Student: An arginine sits on a helix in the middle of this site, with acidic and hydrophobic residues nearby. The target is the probable transcription termination protein NusA from Halococcus morrhuae: MRVTLSDTALRHIALFEDVTGASAVDCLVDDDRVCFLVATGEMSDAIGPDGTTVEQVEERLDKRVSLVENADTAELFVANALAPAVVHNVTISENASTVAYAEVDRADTGVAIGRDGETIETARRLAERQFDIDDIELA

The starting binder is an antibody Fv: VH: EVQLVQSGAEVKKPGSSVKVSCKASGGTFSRYAIGWVRQAPGQGLEWMGGINPILGRADYAQKFQGRVTITADESTTTAYMELSGLTSDDTAVYYCARDYYGSGFDYWGQGTTVTVSS VL: EIVLTQSPDFQSVTPKEKVTITCRASQRIGSYLHWYQQKPDQPPKLLIKYASQSISGVPSRFSGSGSGTDFTLTINGLEAEDAGTYYCHQSYSLPWTFGPGTKVDIK

Predicted structure:
Amino acid sequence: MRVTLSDTALRHIALFEDVTGASAVDCLVDDDRVCFLVATGEMSDAIGPDGTTVEQVEERLDKRVSLVENADTAELFVANALAPAVVHNVTISENASTVAYAEVDRADTGVAIGRDGETIETARRLAERQFDIDDIELA
Amino acid sequence: EVQLVQSGAEVKKPGSSVKVSCKASGGTFSRYAIGWVRQAPGQGLEWMGGINPILGRADYAQKFQGRVTITADESTTTAYMELSGLTSDDTAVYYCARDYYGSGFDYWGQGTTVTVSS
Amino acid sequence: EIVLTQSPDFQSVTPKEKVTITCRASQRIGSYLHWYQQKPDQPPKLLIKYASQSISGVPSRFSGSGSGTDFTLTINGLEAEDAGTYYCHQSYSLPWTFGPGTKVDIK
Repeated sequence: MRVTLSDTALRHIALFEDVTGASAVDCLVDDDRVCFLVATGEMSDAIGPDGTTVEQVEERLDKRVSLVENADTAELFVANALAPAVVHNVTISENASTVAYAEVDRADTGVAIGRDGETIETARRLAERQFDIDDIELA
Repeated sequence: EVQLVQSGAEVKKPGSSVKVSCKASGGTFSRYAIGWVRQAPGQGLEWMGGINPILGRADYAQKFQGRVTITADESTTTAYMELSGLTSDDTAVYYCARDYYGSGFDYWGQGTTVTVSS
Repeated sequence: EIVLTQSPDFQSVTPKEKVTITCRASQRIGSYLHWYQQKPDQPPKLLIKYASQSISGVPSRFSGSGSGTDFTLTINGLEAEDAGTYYCHQSYSLPWTFGPGTKVDIK
């Protein structure tokens, strides 16, 4: 792990792990929502049957919760962060800045952006923290 | 088995300082925060502050800010709480307690009685 | 600063009856609330964490419920050894605070 976690993020991770049995490797905390970066392969534990486990986390935090599955490569990571949008390909350009170009299914462009841009903004924040990616552009 | 053992009782004069130690054993010192909670005679519990060894930062209740210093020594697995400018209102039992990121104080020291009298 | 209040201040209860203790927070704290038992001349002992989660080694007669601002500790079938003072504690935001305590005596 290369990221710095705040006291609040660490407390939320501890609660998340107690409730779900899944591990979180990062946590973005906002006033009205929290996003957990879930260890690879543990999303089903975090979500639970019919989403009941993640709903318990939401109830206990008294905030909306979103989950992103971690990945070992930047390309897969960006695709995971834009889920449930269908991502056909991700290309990383490393020039003056590092930009991920995500080829999203045309029907899913709105999904990839999310309400008020929450999904794409969350994806950008996580990608910057985990892979030093400066931006994500939808192609 | 996790155990927190505190230094012995102290009698202090007003205006002086007290430093209470809390030795941890039977667990991983660096993974847990140590909090300090005091209890005046016949009164409830009052959180004074704590130290998170991972972050290396102490946090204090505003009431004690400027008078309390909380430190930890990893080599001896010992936490310390020093309270200065003592008055009779500081007469209390002082507890250290172990915390994992706000999940509750699962292990407590035996308490250290500090009596401040003229 | 988050103020916790408890009710009742004192309760004298016949053995094997149910004890209910409430804790109310001055603002919403999710489930960042914990319960402790303190017997005379002893340090507190953690009974329930995160409002409702059990602690290994704590008798099953102790249970907790609630979230947000209203929390309840229940002792279902009081035993003589349960006499003591019970405190709630919030870890939602600094400074952490405790409730004033509820004393439970055996009749």

How do they meet?

Tutor: All structures and binding effects here are computed predictions, not laboratory measurements. H: and L: mark the binder's heavy and light chains, each numbered sequentially; target residues have no prefix.

Your arginine, Arg11, makes a backbone hydrogen bond with L:Tyr92. Other tyrosines cover Leu10, Ala14 and Leu15, while H:Arg57, L:Lys49 and L:Arg28 form salt bridges with Asp7, Asp18 and Asp62, respectively. Each step mutates the parent, the best design so far.

Student: Is H:G50Y with H:D59R likely to gain or lose affinity?

Tutor: Likely to lose it. In the parent's CDR-H2, H:Gly50 has no steady contact and H:Asp59 sits near the like-charged Asp7. Reversing that charge sounds attractive, but the variant cannot be placed reliably, so its contacts offer no explanation.

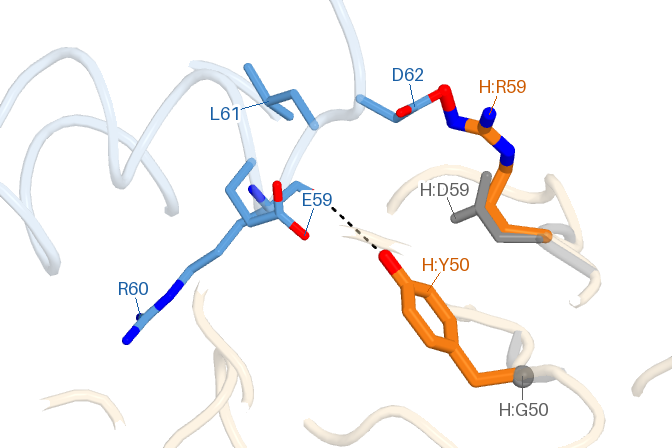
H:D59R and H:G50Y, with the old binder overlaid on the new pose: old side chains gray, new ones orange, and target Glu59, Arg60, Leu61 and Asp62 blue. Dashes in these pictures mark polar contacts in a single prediction; the text counts only contacts that most of the models share.

Student: Is H:R57E harmful or helpful?

Tutor: Neither, by prediction, so the parent stays. This CDR-H2 position gives up its salt bridge to Asp7 and gains nothing lasting, suggesting that the bridge is dispensable here.

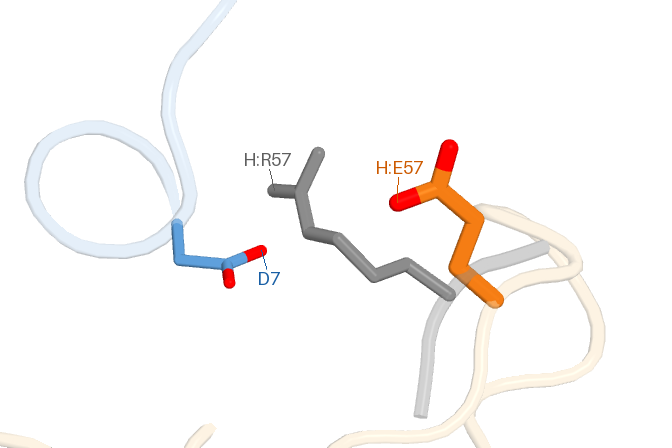
H:R57E with target Asp7.

Student: Do H:N52I and H:Y100R make this a better binder?

Tutor: No, a worse one is predicted. H:Asn52 in CDR-H2 has no stable contact, whereas H:Tyr100 in CDR-H3 rests against Ala14. Arginine may suit that nonpolar spot poorly, but the new pose is uncertain and either mutation could be responsible.

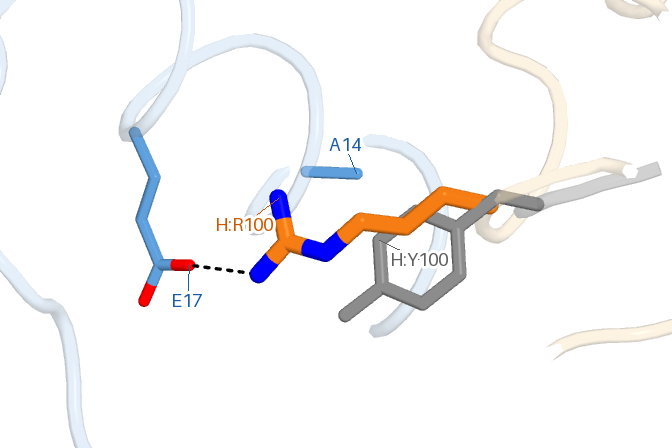
H:Y100R with target Ala14 and Glu17.

Student: Good or bad for binding: H:A33E with H:N52I?

Tutor: Bad, in the model. Neither H:Ala33 in CDR-H1 nor H:Asn52 consistently reaches the target, and the variant has no dependable pose, leaving the cause open.

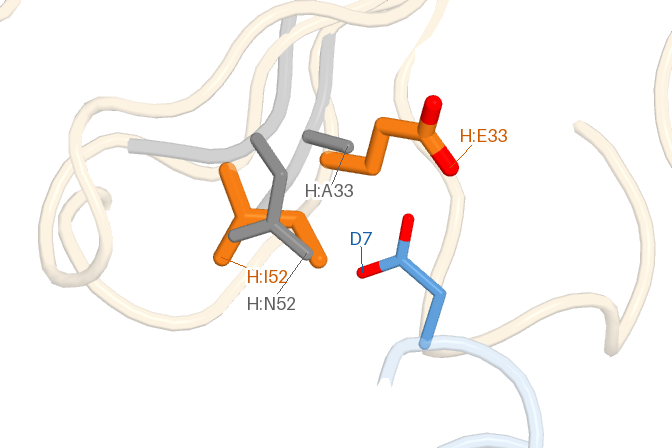
H:N52I and H:A33E with target Asp7.

Student: Verdict on H:N52I with H:D59H?

Tutor: Predicted to be detrimental. Histidine removes a negative charge near Asp7, but where either new side chain settles is unclear. The starting design remains the parent.

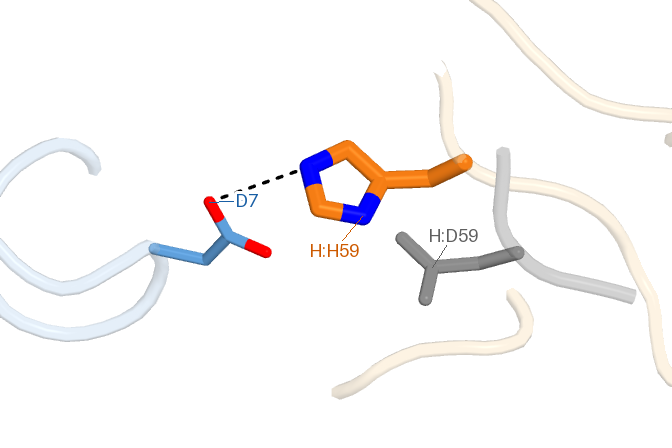
H:D59H with target Asp7.

Student: Relative to the parent, would L:S93D with L:W96Y raise or lower binding?

Tutor: It is expected to raise it, and both CDR-L3 mutations carry forward. L:Ser93 has no regular partner, while the aspartate grazes Arg11; tyrosine, like the tryptophan before it, only brushes that arginine. Charge attraction may help, though neither mutation is tested alone.

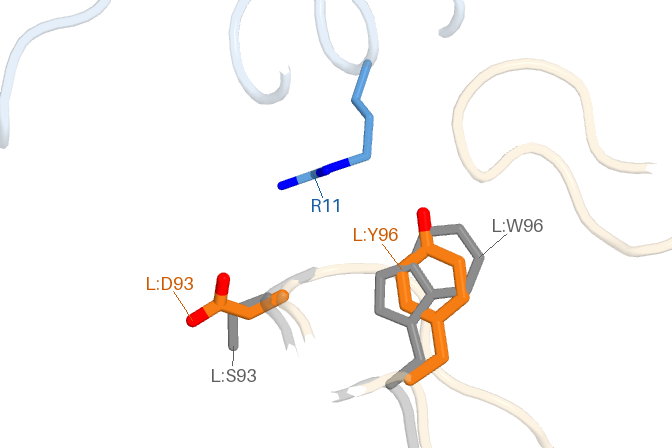
L:W96Y and L:S93D with target Arg11.

Student: Is affinity likely to rise or fall with H:G50R, H:N52I and L:S52D?

Tutor: Likely to fall, so none is kept. In the parent, the two heavy-chain positions lack steady contacts, and L:Ser52 in CDR-L2 just reaches Arg60. The variant's placement is too doubtful to explain the loss.

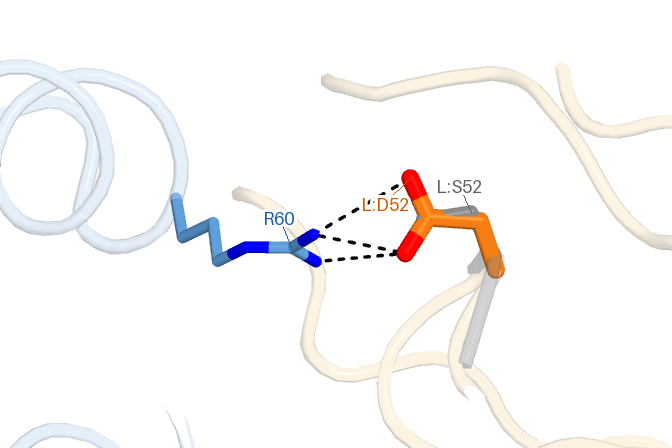
L:S52D with target Arg60.

Student: Are H:D59R, L:S52D and L:L94T together harmful or helpful?

Tutor: Helpful, by a large predicted margin, and this becomes the parent. H:Arg59 replaces repulsion at Asp7 with a salt bridge, and L:Asp52 turns a glancing contact with Arg60 into another. L:Thr94 in CDR-L3 skims Arg11, where leucine has no steady contact. Elsewhere, L:Tyr50 gains a backbone hydrogen bond with Arg60, and H:Tyr101 stops packing against Arg11.

The charge pairs plausibly drive the gain, although each of those two mutations also appears in an earlier losing combination.

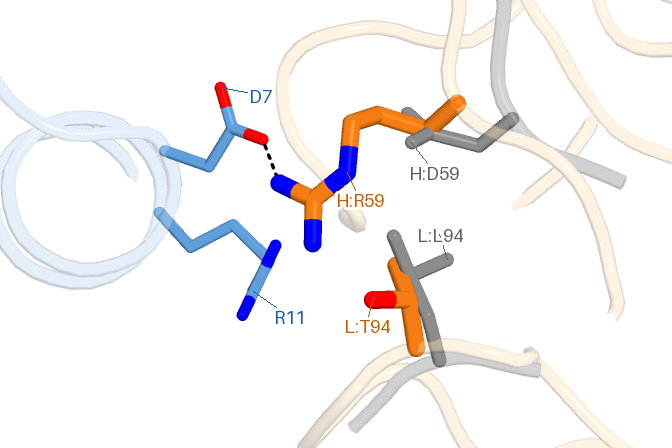
H:D59R and L:L94T with target Asp7 and Arg11.

Student: Does L:Q53K make it a better binder?

Tutor: No, predicted binding is about the same, and the parent stays. In CDR-L2, glutamine's hydrogen bond to Asp18 becomes a salt bridge, with lysine lying against both Asp18 and Arg60. Repulsion from Arg60 may cancel the benefit. New hydrogen bonds elsewhere, to Arg2, His12 and Glu17, bring no evident net gain.

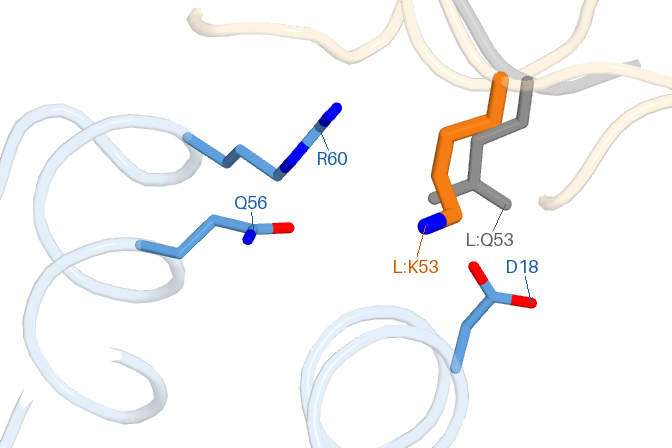
L:Q53K with target Asp18, Gln56 and Arg60.

Student: Good or bad for binding: H:G50Y, H:N52I and L:Q53K?

Tutor: Good, as modelled, and all three carry forward. H:Tyr50 hydrogen-bonds to Asp7, which glycine does not engage. H:Asn52 lightly touches Asp7 and Leu10 in this parent, and isoleucine keeps only the Leu10 touch. L:Lys53 again bridges to Asp18 near Arg60. H:Arg57 gains a hydrogen bond to the Leu5 backbone, while H:Leu55 loses its packing against Leu10, and H:Tyr101 against Ala14.

Since lysine alone changes little, the tyrosine's bond is a plausible contributor, but it is never isolated.

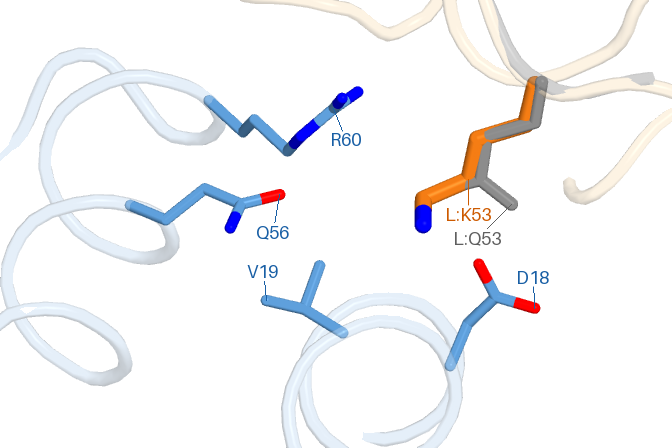
L:Q53K with target Asp18, Val19, Gln56 and Arg60.

Student: Verdict on L:H89Q?

Tutor: Neutral in the prediction, and not adopted. Neither histidine nor glutamine at this CDR-L3 position makes lasting contact with the target.

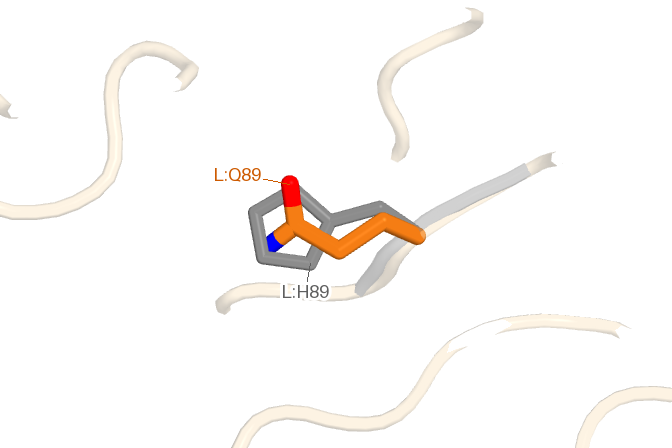
L:H89Q, with no target residue near enough to draw.

Student: Would L:K53Q with L:H89Q be expected to raise or lower binding?

Tutor: Neither; computed binding holds, as does the parent. L:Gln53 trades the salt bridge to Asp18 for a hydrogen bond but escapes the like charge of Arg60, perhaps an even exchange. L:Gln89 stays uninvolved.

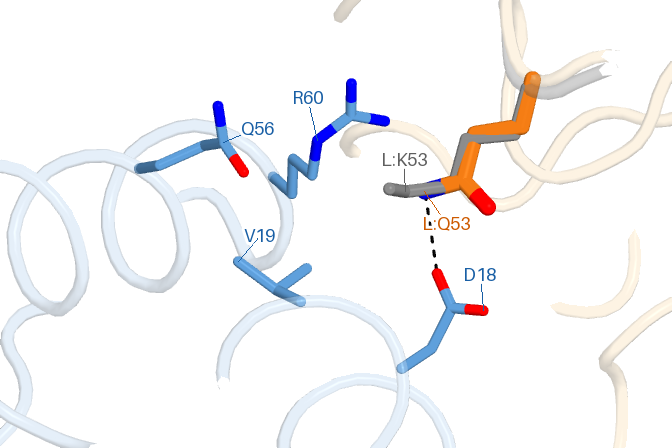
L:K53Q with target Asp18, Val19, Gln56 and Arg60.

Student: Is H:A33N with L:H89Q likely to gain or lose affinity?

Tutor: Likely neither; affinity is predicted to hold. Both positions lack a steady target partner before and after, and the parent is unchanged.

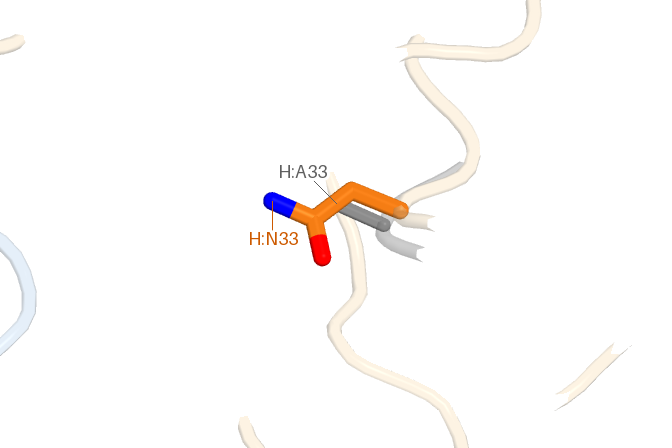
H:A33N, with no target residue within drawing range.

Student: Is H:R59D with L:K53Q harmful or helpful?

Tutor: Slightly harmful, the prediction suggests, so neither is kept. H:Arg59's packing and salt bridge with Asp7 give way to two neighbouring negative charges, while L:Gln53 returns to hydrogen-bonding Asp18. Because L:K53Q looks neutral alongside L:H89Q, the charge reversal is the likelier cause.

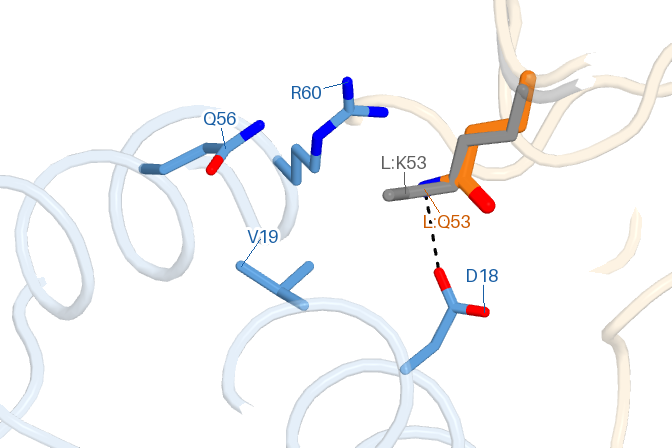
L:K53Q with target Asp18, Val19, Gln56 and Arg60.

Student: Which design comes out best overall?

Tutor: The one carrying H:G50Y, H:N52I, H:D59R, L:S52D, L:Q53K, L:S93D, L:L94T and L:W96Y. It has a confidently modelled interface and is predicted to bind far better than the start: VH: EVQLVQSGAEVKKPGSSVKVSCKASGGTFSRYAIGWVRQAPGQGLEWMGYIIPILGRARYAQKFQGRVTITADESTTTAYMELSGLTSDDTAVYYCARDYYGSGFDYWGQGTTVTVSS VL: EIVLTQSPDFQSVTPKEKVTITCRASQRIGSYLHWYQQKPDQPPKLLIKYADKSISGVPSRFSGSGSGTDFTLTINGLEAEDAGTYYCHQSYDTPYTFGPGTKVDIK

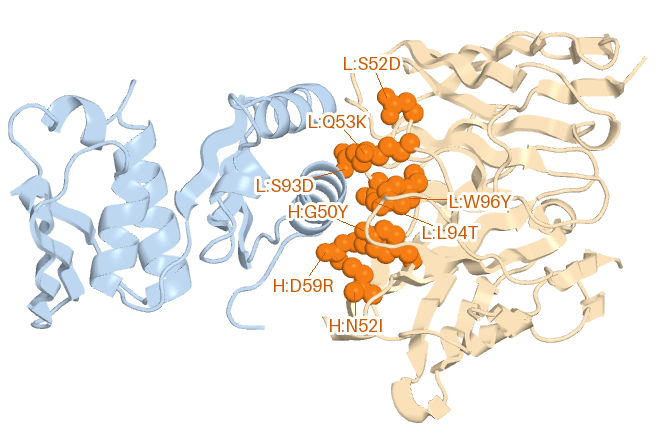
The final complex, target pale blue and binder pale orange, with side chains that differ from the start as orange spheres.

Student: What does this target want from a binder?

Tutor: The predictions favor complementary charges around an aromatic centre. Asp7 takes the positive H:Arg59 and a hydrogen bond from H:Tyr50. Arg11, in the final design, forms a salt bridge with L:Asp93 and lies against L:Tyr96. Arg60 pairs with L:Asp52, Asp18 with L:Lys49, and Asp62 with L:Arg28. Between them, H:Tyr100, H:Tyr101, L:Tyr32 and L:Tyr50 cover the Leu10, Ala14 and Leu15 patch, though most of these rings are never varied. Beside Asp18 and Arg60, either L:Gln53 or L:Lys53 serves.

The predictions argue against an acidic residue at H:59 and, more tentatively, against replacing H:Tyr100. They also warn against judging a mutation from one combination: H:G50Y, H:N52I, H:D59R and L:S52D all appear in losing variants, yet all belong to the best design.